Mutating a nanobody against a DUF3892 domain-containing protein

The binder covered a helical surface on the target, a DUF3892 domain-containing protein from Mycobacteriaceae. Leucines and glutamates sat side by side there, bordered by strand and loop residues.

Target sequence: MRYQIIARRMSPPASREYTHIAAVQYRSGAVATCTREEMVLLLELGNTAFVQGANHQSEVAVFEVNGVKYLRTHADGYWDDNLLSLPTF

Starting nanobody (VHH): QLQLQESGPGLVKPSETLSLTCTVSGGSIFTRLTVYGWIRQPPGKGLEWIGHIFYSGSADYEPSLENRVTISVDTSKNQFSLKLSSVTAADTAVYYCARASYSSTRPHRGQGTLVTVSS

In silico complex, binder last:
């Protein structure tokens, strides 16, 4: 499935680092919430996810550092981290 | 090693319920940070996601199928299942079960089973 990510939860709440994204709200119909780890599982299962910008979509990808898997977005060959542009919840 | 095997009828009549089971061997279905899914490929088309269920029991479905589909888990048999009601010829496809785990380096997918909807 193709999910739109619509909100982010940070831990700590005030963080602006992609490594501190703890959970997301997503939809392909009804809105659902999952942890970062669960969204990684959905992407690894073969689903896709995106963040909608004004004029383009940024694709969500799994980014692994030292065995820990994180969520980042990219567009046009560059990391843009547009998950950090989403509302918090 | 962990393996997934689809089972169920290969022929289903229109308006009836398509029912498939995926048997997990070489690992427990009640594993933390794990997700199970069903995918299908209609003849001559790409893969279409049906839905998923997390180890926690939380499930979500493709919106166009949501009213006809249920994914469930039977922990006593190490299985998860798909029920798709009110089938039509458009539901003819190869059906795959799939699993991803946070501790695994790659997802697992069954070999697929053809289900034909025909009178």
């Amino acid at each position: 499935m193709r999910y739109q990510i619509i909100a982010r939860r940070m831990s700590p709440p005030a963080s602006r680092e992609y490594t501190h994204i703890a959970a997301v709200q997503y939809r392909s119909g009804a809105v659902a919430t999952c942890t970062r780890e669960e969204m990684v599982l959905l992407l690894e299962l073969g689903n896709t996810a995106f963040v909608q910008g004004a004029n383009h979509q940024s694709e969500v990808a799994v980014f692994e550092v030292n065995g820990v898997k994180y969520l980042r977005t990219h567009a046009d060959g560059y990391w843009d981290d547009n998950l950090l542009s989403l509302p918090t919840f | 090693q962990l393996q997934l095997q689809e089972s169920g009828p290969g022929l289903v009549k229109p308006s009836e319920t398509l029912s498939l089971t995926c048997t997990v061997s070489g690992g427990s279905i009640f594993t933390r940070l794990t997700v199970y899914g069903w995918i299908r490929q209609p003849p001559g088309k790409g893969l279409e996601w049906i839905g998923h269920i997390f180890y926690s029991g939380s499930a979500d479905y493709e919106p166009s199928l949501e009213n006809r589909v249920t994914i469930s888990v039977d922990t006593s048999k190490n299985q998860f299942s798909l029920k798709l009601s009110s089938v039509t010829a458009a539901d003819t496809a190869v059906y795959y079960c799939a699993r991803a785990s946070y501790s695994s380096t790659r997802p697992h997918r069954g070999q697929g089973t053809l289900v034909t909807v025909s009178s």

All structures and outcomes here were computed, and none was confirmed by experiment. Residues were numbered sequentially along each chain, not by an antibody scheme. Each candidate was made from and compared with the template, the best design at that point.

At the start, binder V35, H52, F54 and A100 gathered around target L41, L42 and L45. The binder's framework also took part, with W49 against target M1, L45, G46 and N47, E62 against target M1, and P63 against target S28.

With Y102R in CDR3, the binder was predicted to bind more loosely. The tyrosine had rested against target E37, V40 and K69 and hydrogen-bonded to the K69 backbone. The arginine candidate could not be placed reliably, so repulsion from K69 remained only a possible cause.

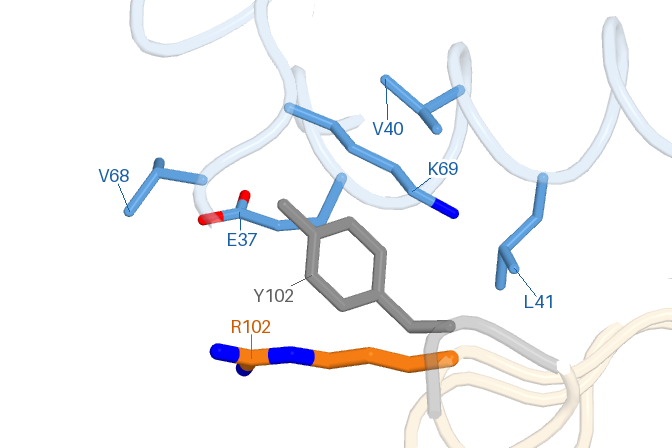
Y102R beside target E37, V40, L41 and K69, with the old side chain gray, the new one orange and target residues blue. Only one of the repeated predictions is pictured each time, with dashes for its possible hydrogen bonds; the description keeps to bonds found in a majority of the models.

The T34N form of the binder gripped the target less tightly in the prediction. This CDR1 threonine had only grazed target L41, and the candidate's pose was uncertain, so the contacts did not explain the loss.

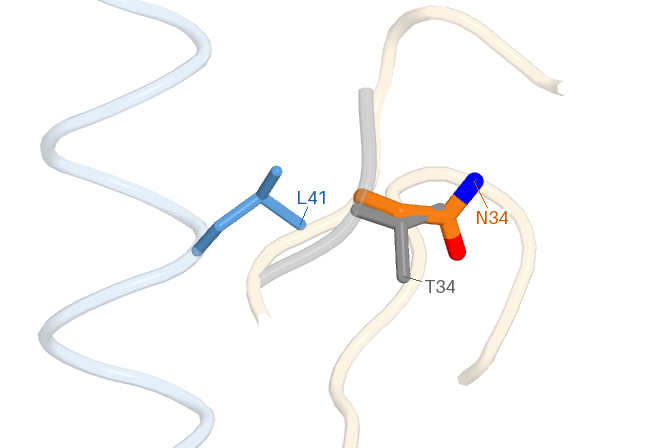
T34N beside target L41.

F54D in CDR2 left a far weaker predicted binder. The phenyl ring had lain against target E38, L41 and L42. No dependable pose emerged, but aspartate presumably took nonpolar cover from the leucines and brought negative charge toward E38.

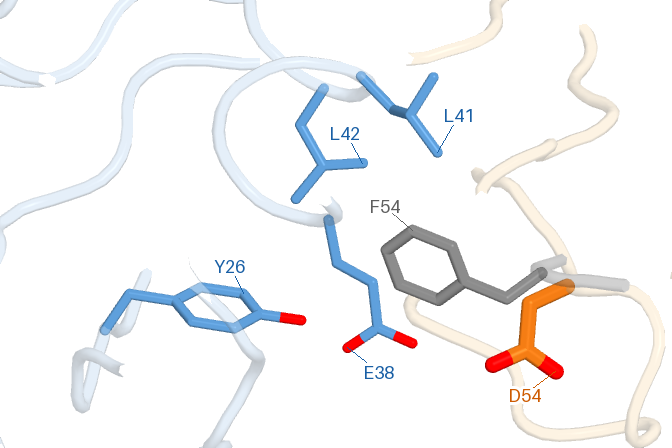
F54D laid onto the earlier design's pose, with target Y26, E38, L41 and L42.

In the Y102H variant, computed recognition of the target was about the same. Histidine gave up the tyrosine's contacts and only brushed target L41, and binder A100 lost target E44. Binder H52, however, gained packing and a hydrogen bond with target Y26, and binder F54 reached target C34, which may have compensated. The template kept its tyrosine.

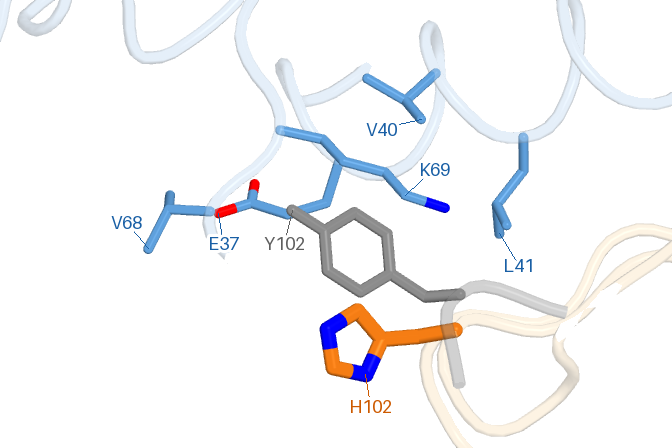
Y102H beside target E37, V40, L41 and K69.

With A100L in CDR3, predicted binding was much looser. Alanine had fitted against target E44 and L45, whereas the leucine candidate had no trustworthy pose. A bulky, wholly nonpolar side chain may have been a poor neighbor for the charged E44.

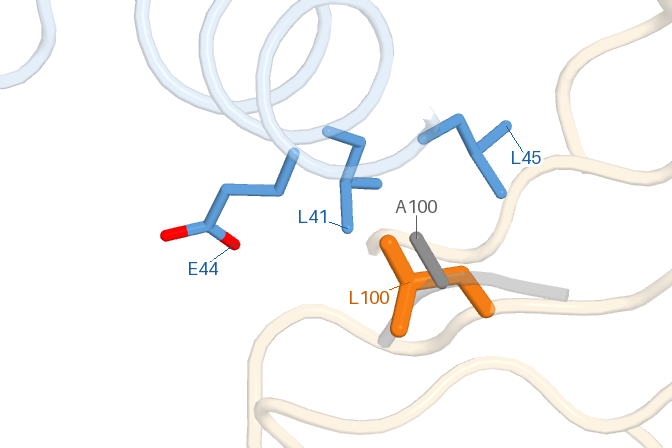
A100L beside target L41, E44 and L45.

The D60G form was predicted to grip more tightly and became the template. The CDR2 aspartate had skimmed target M1, Y3, Y26 and S28, while glycine made no lasting contact. The gain may have come from clearing a poorly partnered charge off the interface edge, or from added backbone freedom.

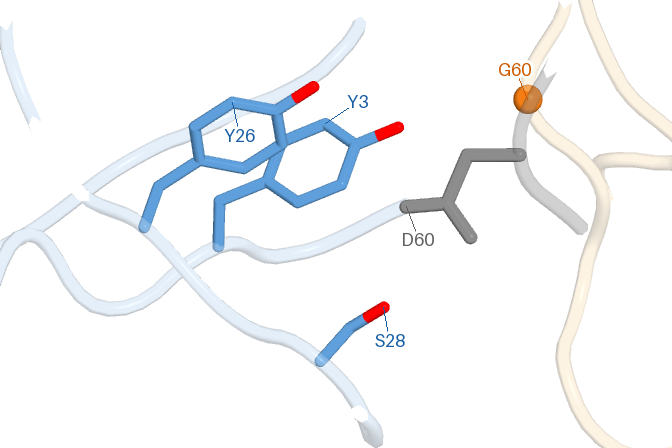
D60G beside target Y3, Y26 and S28.

H52S in CDR2 left the binder much weaker in the prediction. Histidine had pressed against target L42, but serine scarcely reached L42 or L45, and binder W49 lost its packing with target L45 and G46. The ring probably both filled space and helped seat the neighboring framework.

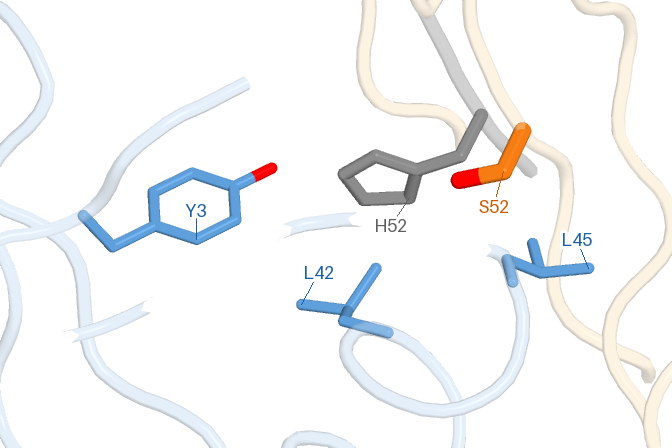
H52S beside target Y3, L42 and L45.

In the F54V variant, modelled recognition was far poorer, and no reliable pose was found. Valine kept the position nonpolar, but its short, branched side chain probably could not span the surface that phenylalanine had covered across target E38, L41 and L42.

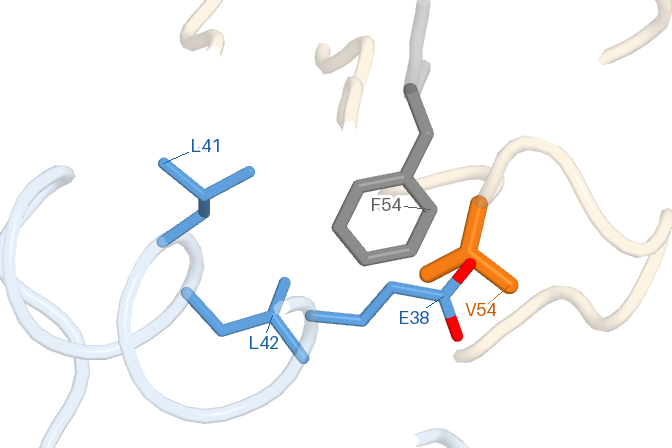
F54V beside target E38, L41 and L42.

With S104D in CDR3, the binder was expected to bind more loosely. The serine's backbone had hydrogen-bonded to target K69. Aspartate held no stable contact, and binder E62 came away from target M1. Since the lost bond involved the backbone, a shift in the loop was a plausible cause.

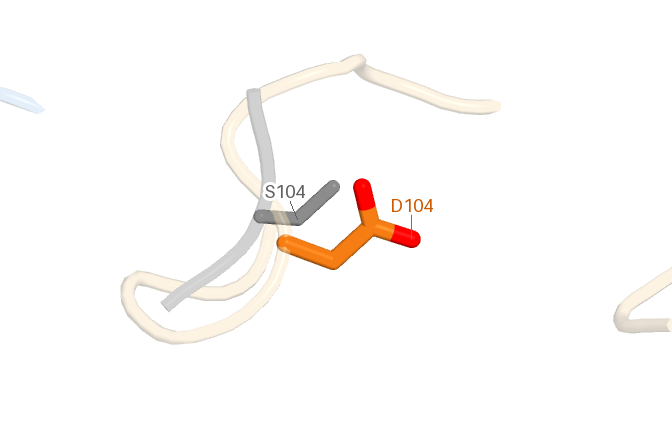
S104D, with the old binder laid onto the new pose and no target residue near enough to draw.

The A100Y form had a much looser computed grip. Alanine's fit against target E44 and L45 gave way to an uncertain pose, suggesting too little room for a large, rigid ring against the helix.

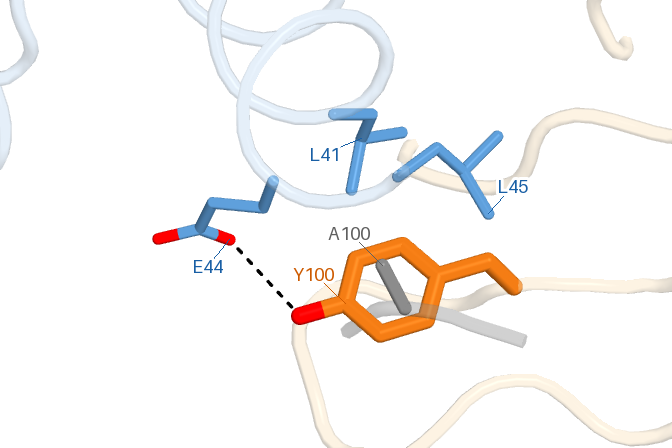
A100Y beside target L41, E44 and L45.

A100K made a stronger predicted binder and joined D60G in the template. Lysine retained the packing against target E44 and L45 and added a salt bridge to E44. Binder Y102 gained target L41 and binder P107 gained target L45, although Y102 lost its hydrogen bond to the target K69 backbone. The flexible chain could apparently lie along the helix and pair its charge with E44, outweighing its closeness to the positive K69.

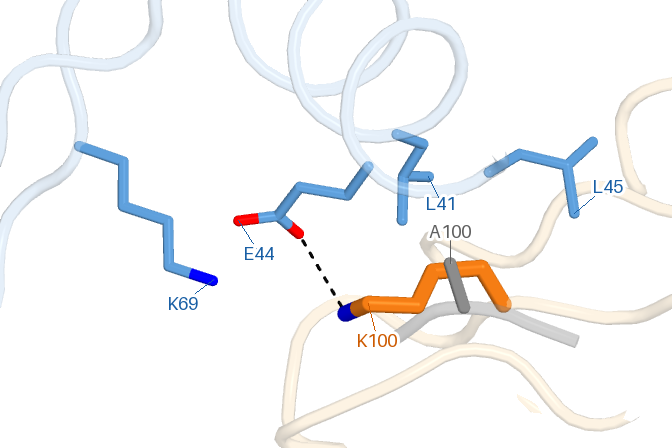
A100K beside target L41, E44, L45 and K69.

In the V35Y variant, predicted recognition was much poorer. The CDR1 valine had nestled against target L41 and L45, whereas tyrosine met L42 and L45. Binder F54 picked up target L41, and binder S56 and S58 formed hydrogen bonds to target E38 and the T33 backbone, respectively. But binder W49 lost packing with target L45 and G46, and binder H52 lost a hydrogen bond to target Y3. The larger ring seemed to push the interface into a worse arrangement despite the new contacts.

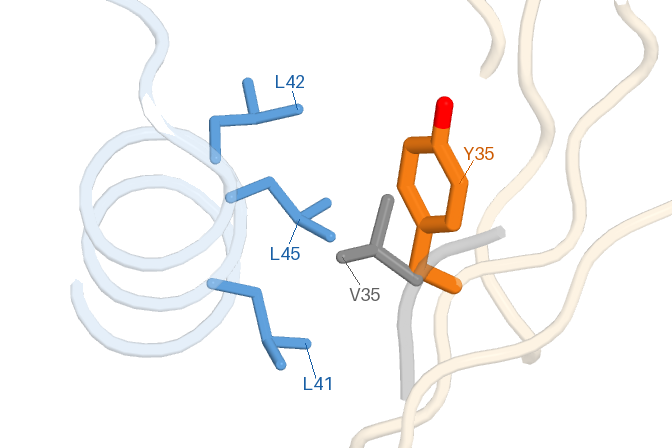
V35Y beside target L41, L42 and L45.

With I29V in CDR1, the binder was predicted to bind about as well as the template. Neither side chain touched the target consistently, which fitted the neutral result. The mutation was not carried forward.

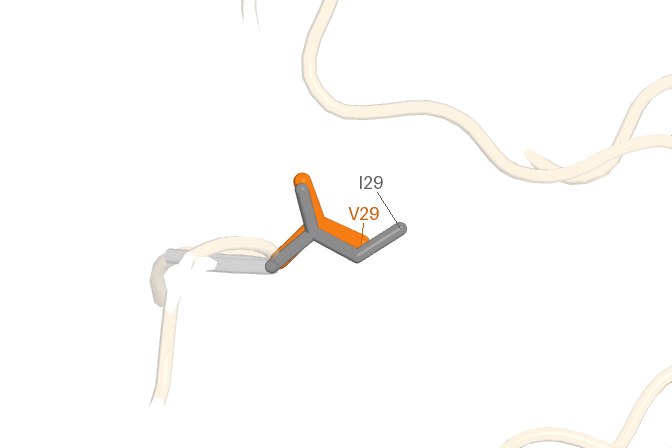
I29V, with no target residue near enough to draw.

The K100F form was modelled to grip far less tightly. Phenylalanine could not replace lysine's salt bridge to target E44, and the candidate had no credible pose. As with leucine and tyrosine, uncharged bulk appeared unsuited to this position.

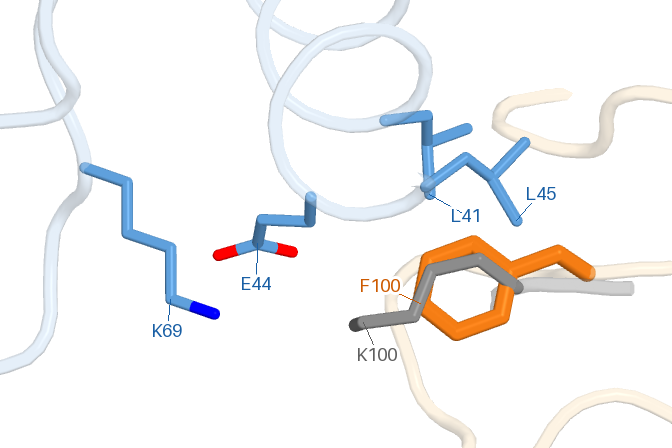
K100F beside target L41, E44, L45 and K69.

K100D left a much weaker binder by computation. Aspartate touched target L41 and L45 but set a negative charge next to target E44, where the salt bridge had been. Binder W49 lost target G46 and binder P107 lost target L45. Repulsion and these losses probably outweighed new contacts from binder H52 to target Y26 and binder F54 to target C34.

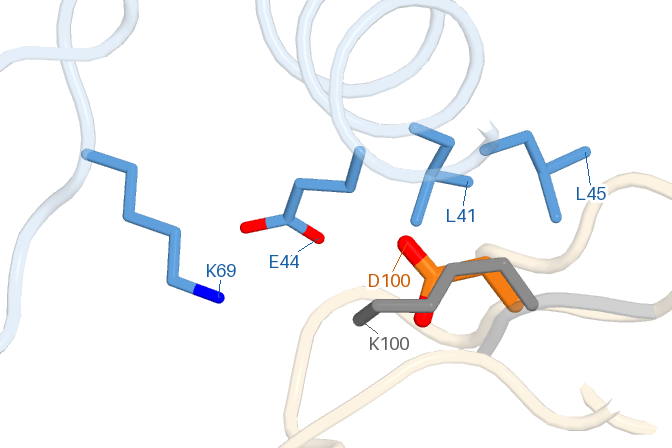
K100D beside target L41, E44, L45 and K69.

In the V35T variant, computed recognition was far poorer. Threonine kept target L41 but lost L45, and binder W49 lost target G46, although binder F54 gained target C34. Threonine is close to valine in shape, so the likely fault was a hydroxyl replacing a methyl among the leucines.

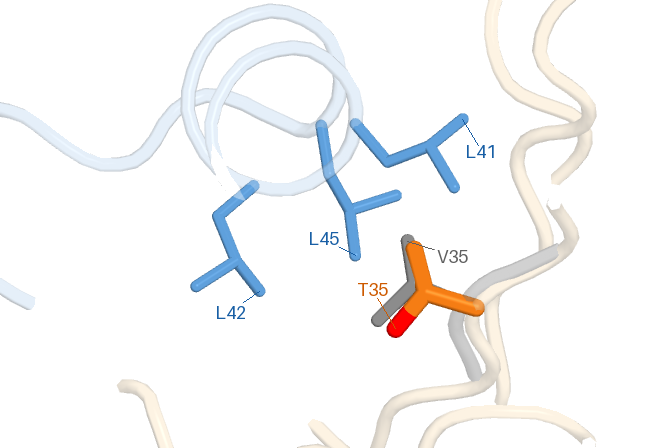
V35T beside target L41, L42 and L45.

With F54L, predicted binding was looser. Leucine contacted target E38 and L42, just as phenylalanine did in this template, and binder S56 gained a hydrogen bond to E38, so the contacts alone did not explain the drop. The loss was milder than with valine or aspartate, suggesting that a longer nonpolar chain partly stood in for the ring.

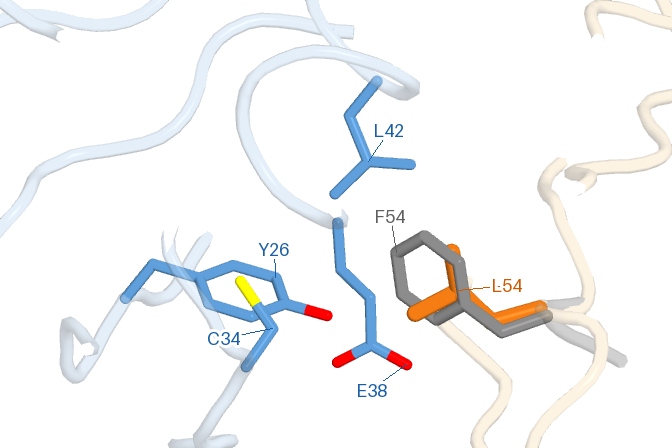
F54L beside target Y26, C34, E38 and L42.

The S104E form gripped more tightly in the prediction and became the template. Neither glutamate nor, by this stage, serine held a persistent target contact. Binder H52 gained packing with target Y26 and binder F54 with target C34, while the backbone of binder Y102 lost a hydrogen bond to target K69. The benefit seemed indirect. Charge alone was a doubtful explanation, since aspartate here had hurt an earlier template.

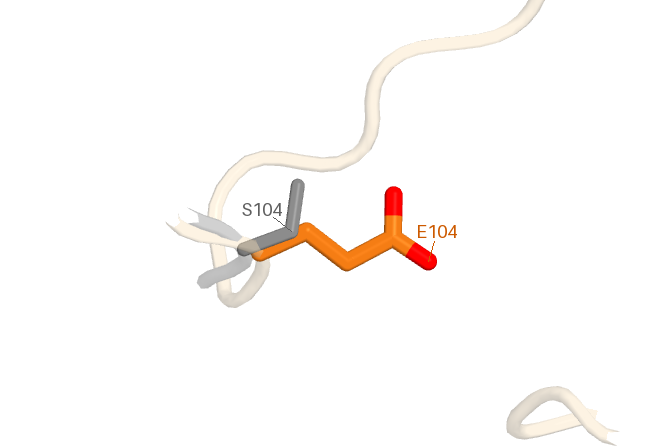
S104E, with no target residue near enough to draw.

V35S left the binder far weaker in the prediction. Like threonine, serine retained target L41 and lost L45, again suggesting that a small polar side chain could not do valine's job across the two leucines.

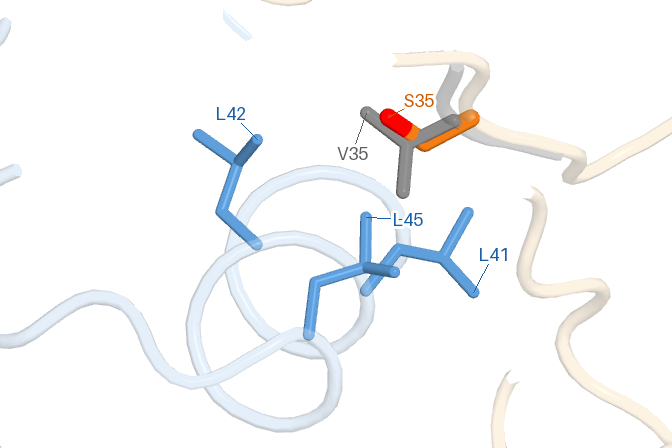
V35S beside target L41, L42 and L45.

The best design overall carried D60G, A100K and S104E. It was predicted to bind far better than the starting nanobody, with a confidently modelled interface.

Final sequence: QLQLQESGPGLVKPSETLSLTCTVSGGSIFTRLTVYGWIRQPPGKGLEWIGHIFYSGSAGYEPSLENRVTISVDTSKNQFSLKLSSVTAADTAVYYCARKSYSETRPHRGQGTLVTVSS

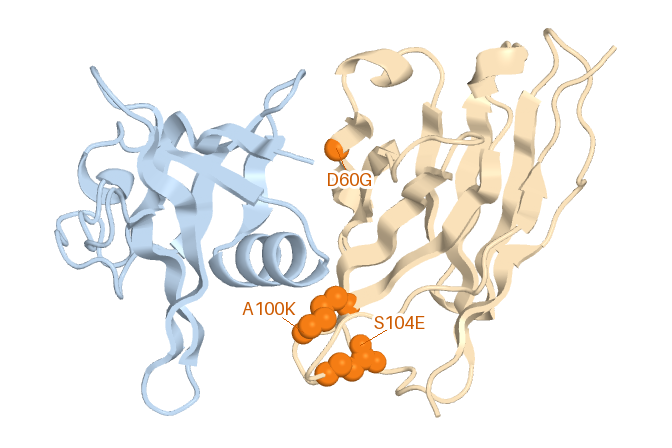
The whole final complex, with the target pale blue, the binder pale orange and the side chains changed by D60G, A100K and S104E as orange spheres.

Taken together, the predictions favored close-fitting cover for target L41, L42 and L45, with polar partners around them. On the binder, that meant a compact nonpolar valine at 35, a phenyl ring at 54 over target C34, E38 and L42, and a histidine at 52 that touched target L42 while hydrogen-bonding to Y3 and Y26. Binder position 100 did best with a flexible, positive lysine paired with target E44. Binder W49, never mutated, and Y102, where histidine was tolerated, extended the interface. Glycine at binder 60 and glutamate at 104 were favored without any stable contact of their own.

The predictions argued against polar or oversized residues at binder 35, shrinking 52 to serine, removing the ring at 54, and uncharged bulk or negative charge at 100. Asparagine at 34, arginine at 102 and aspartate at 104 carried smaller but clear predicted costs.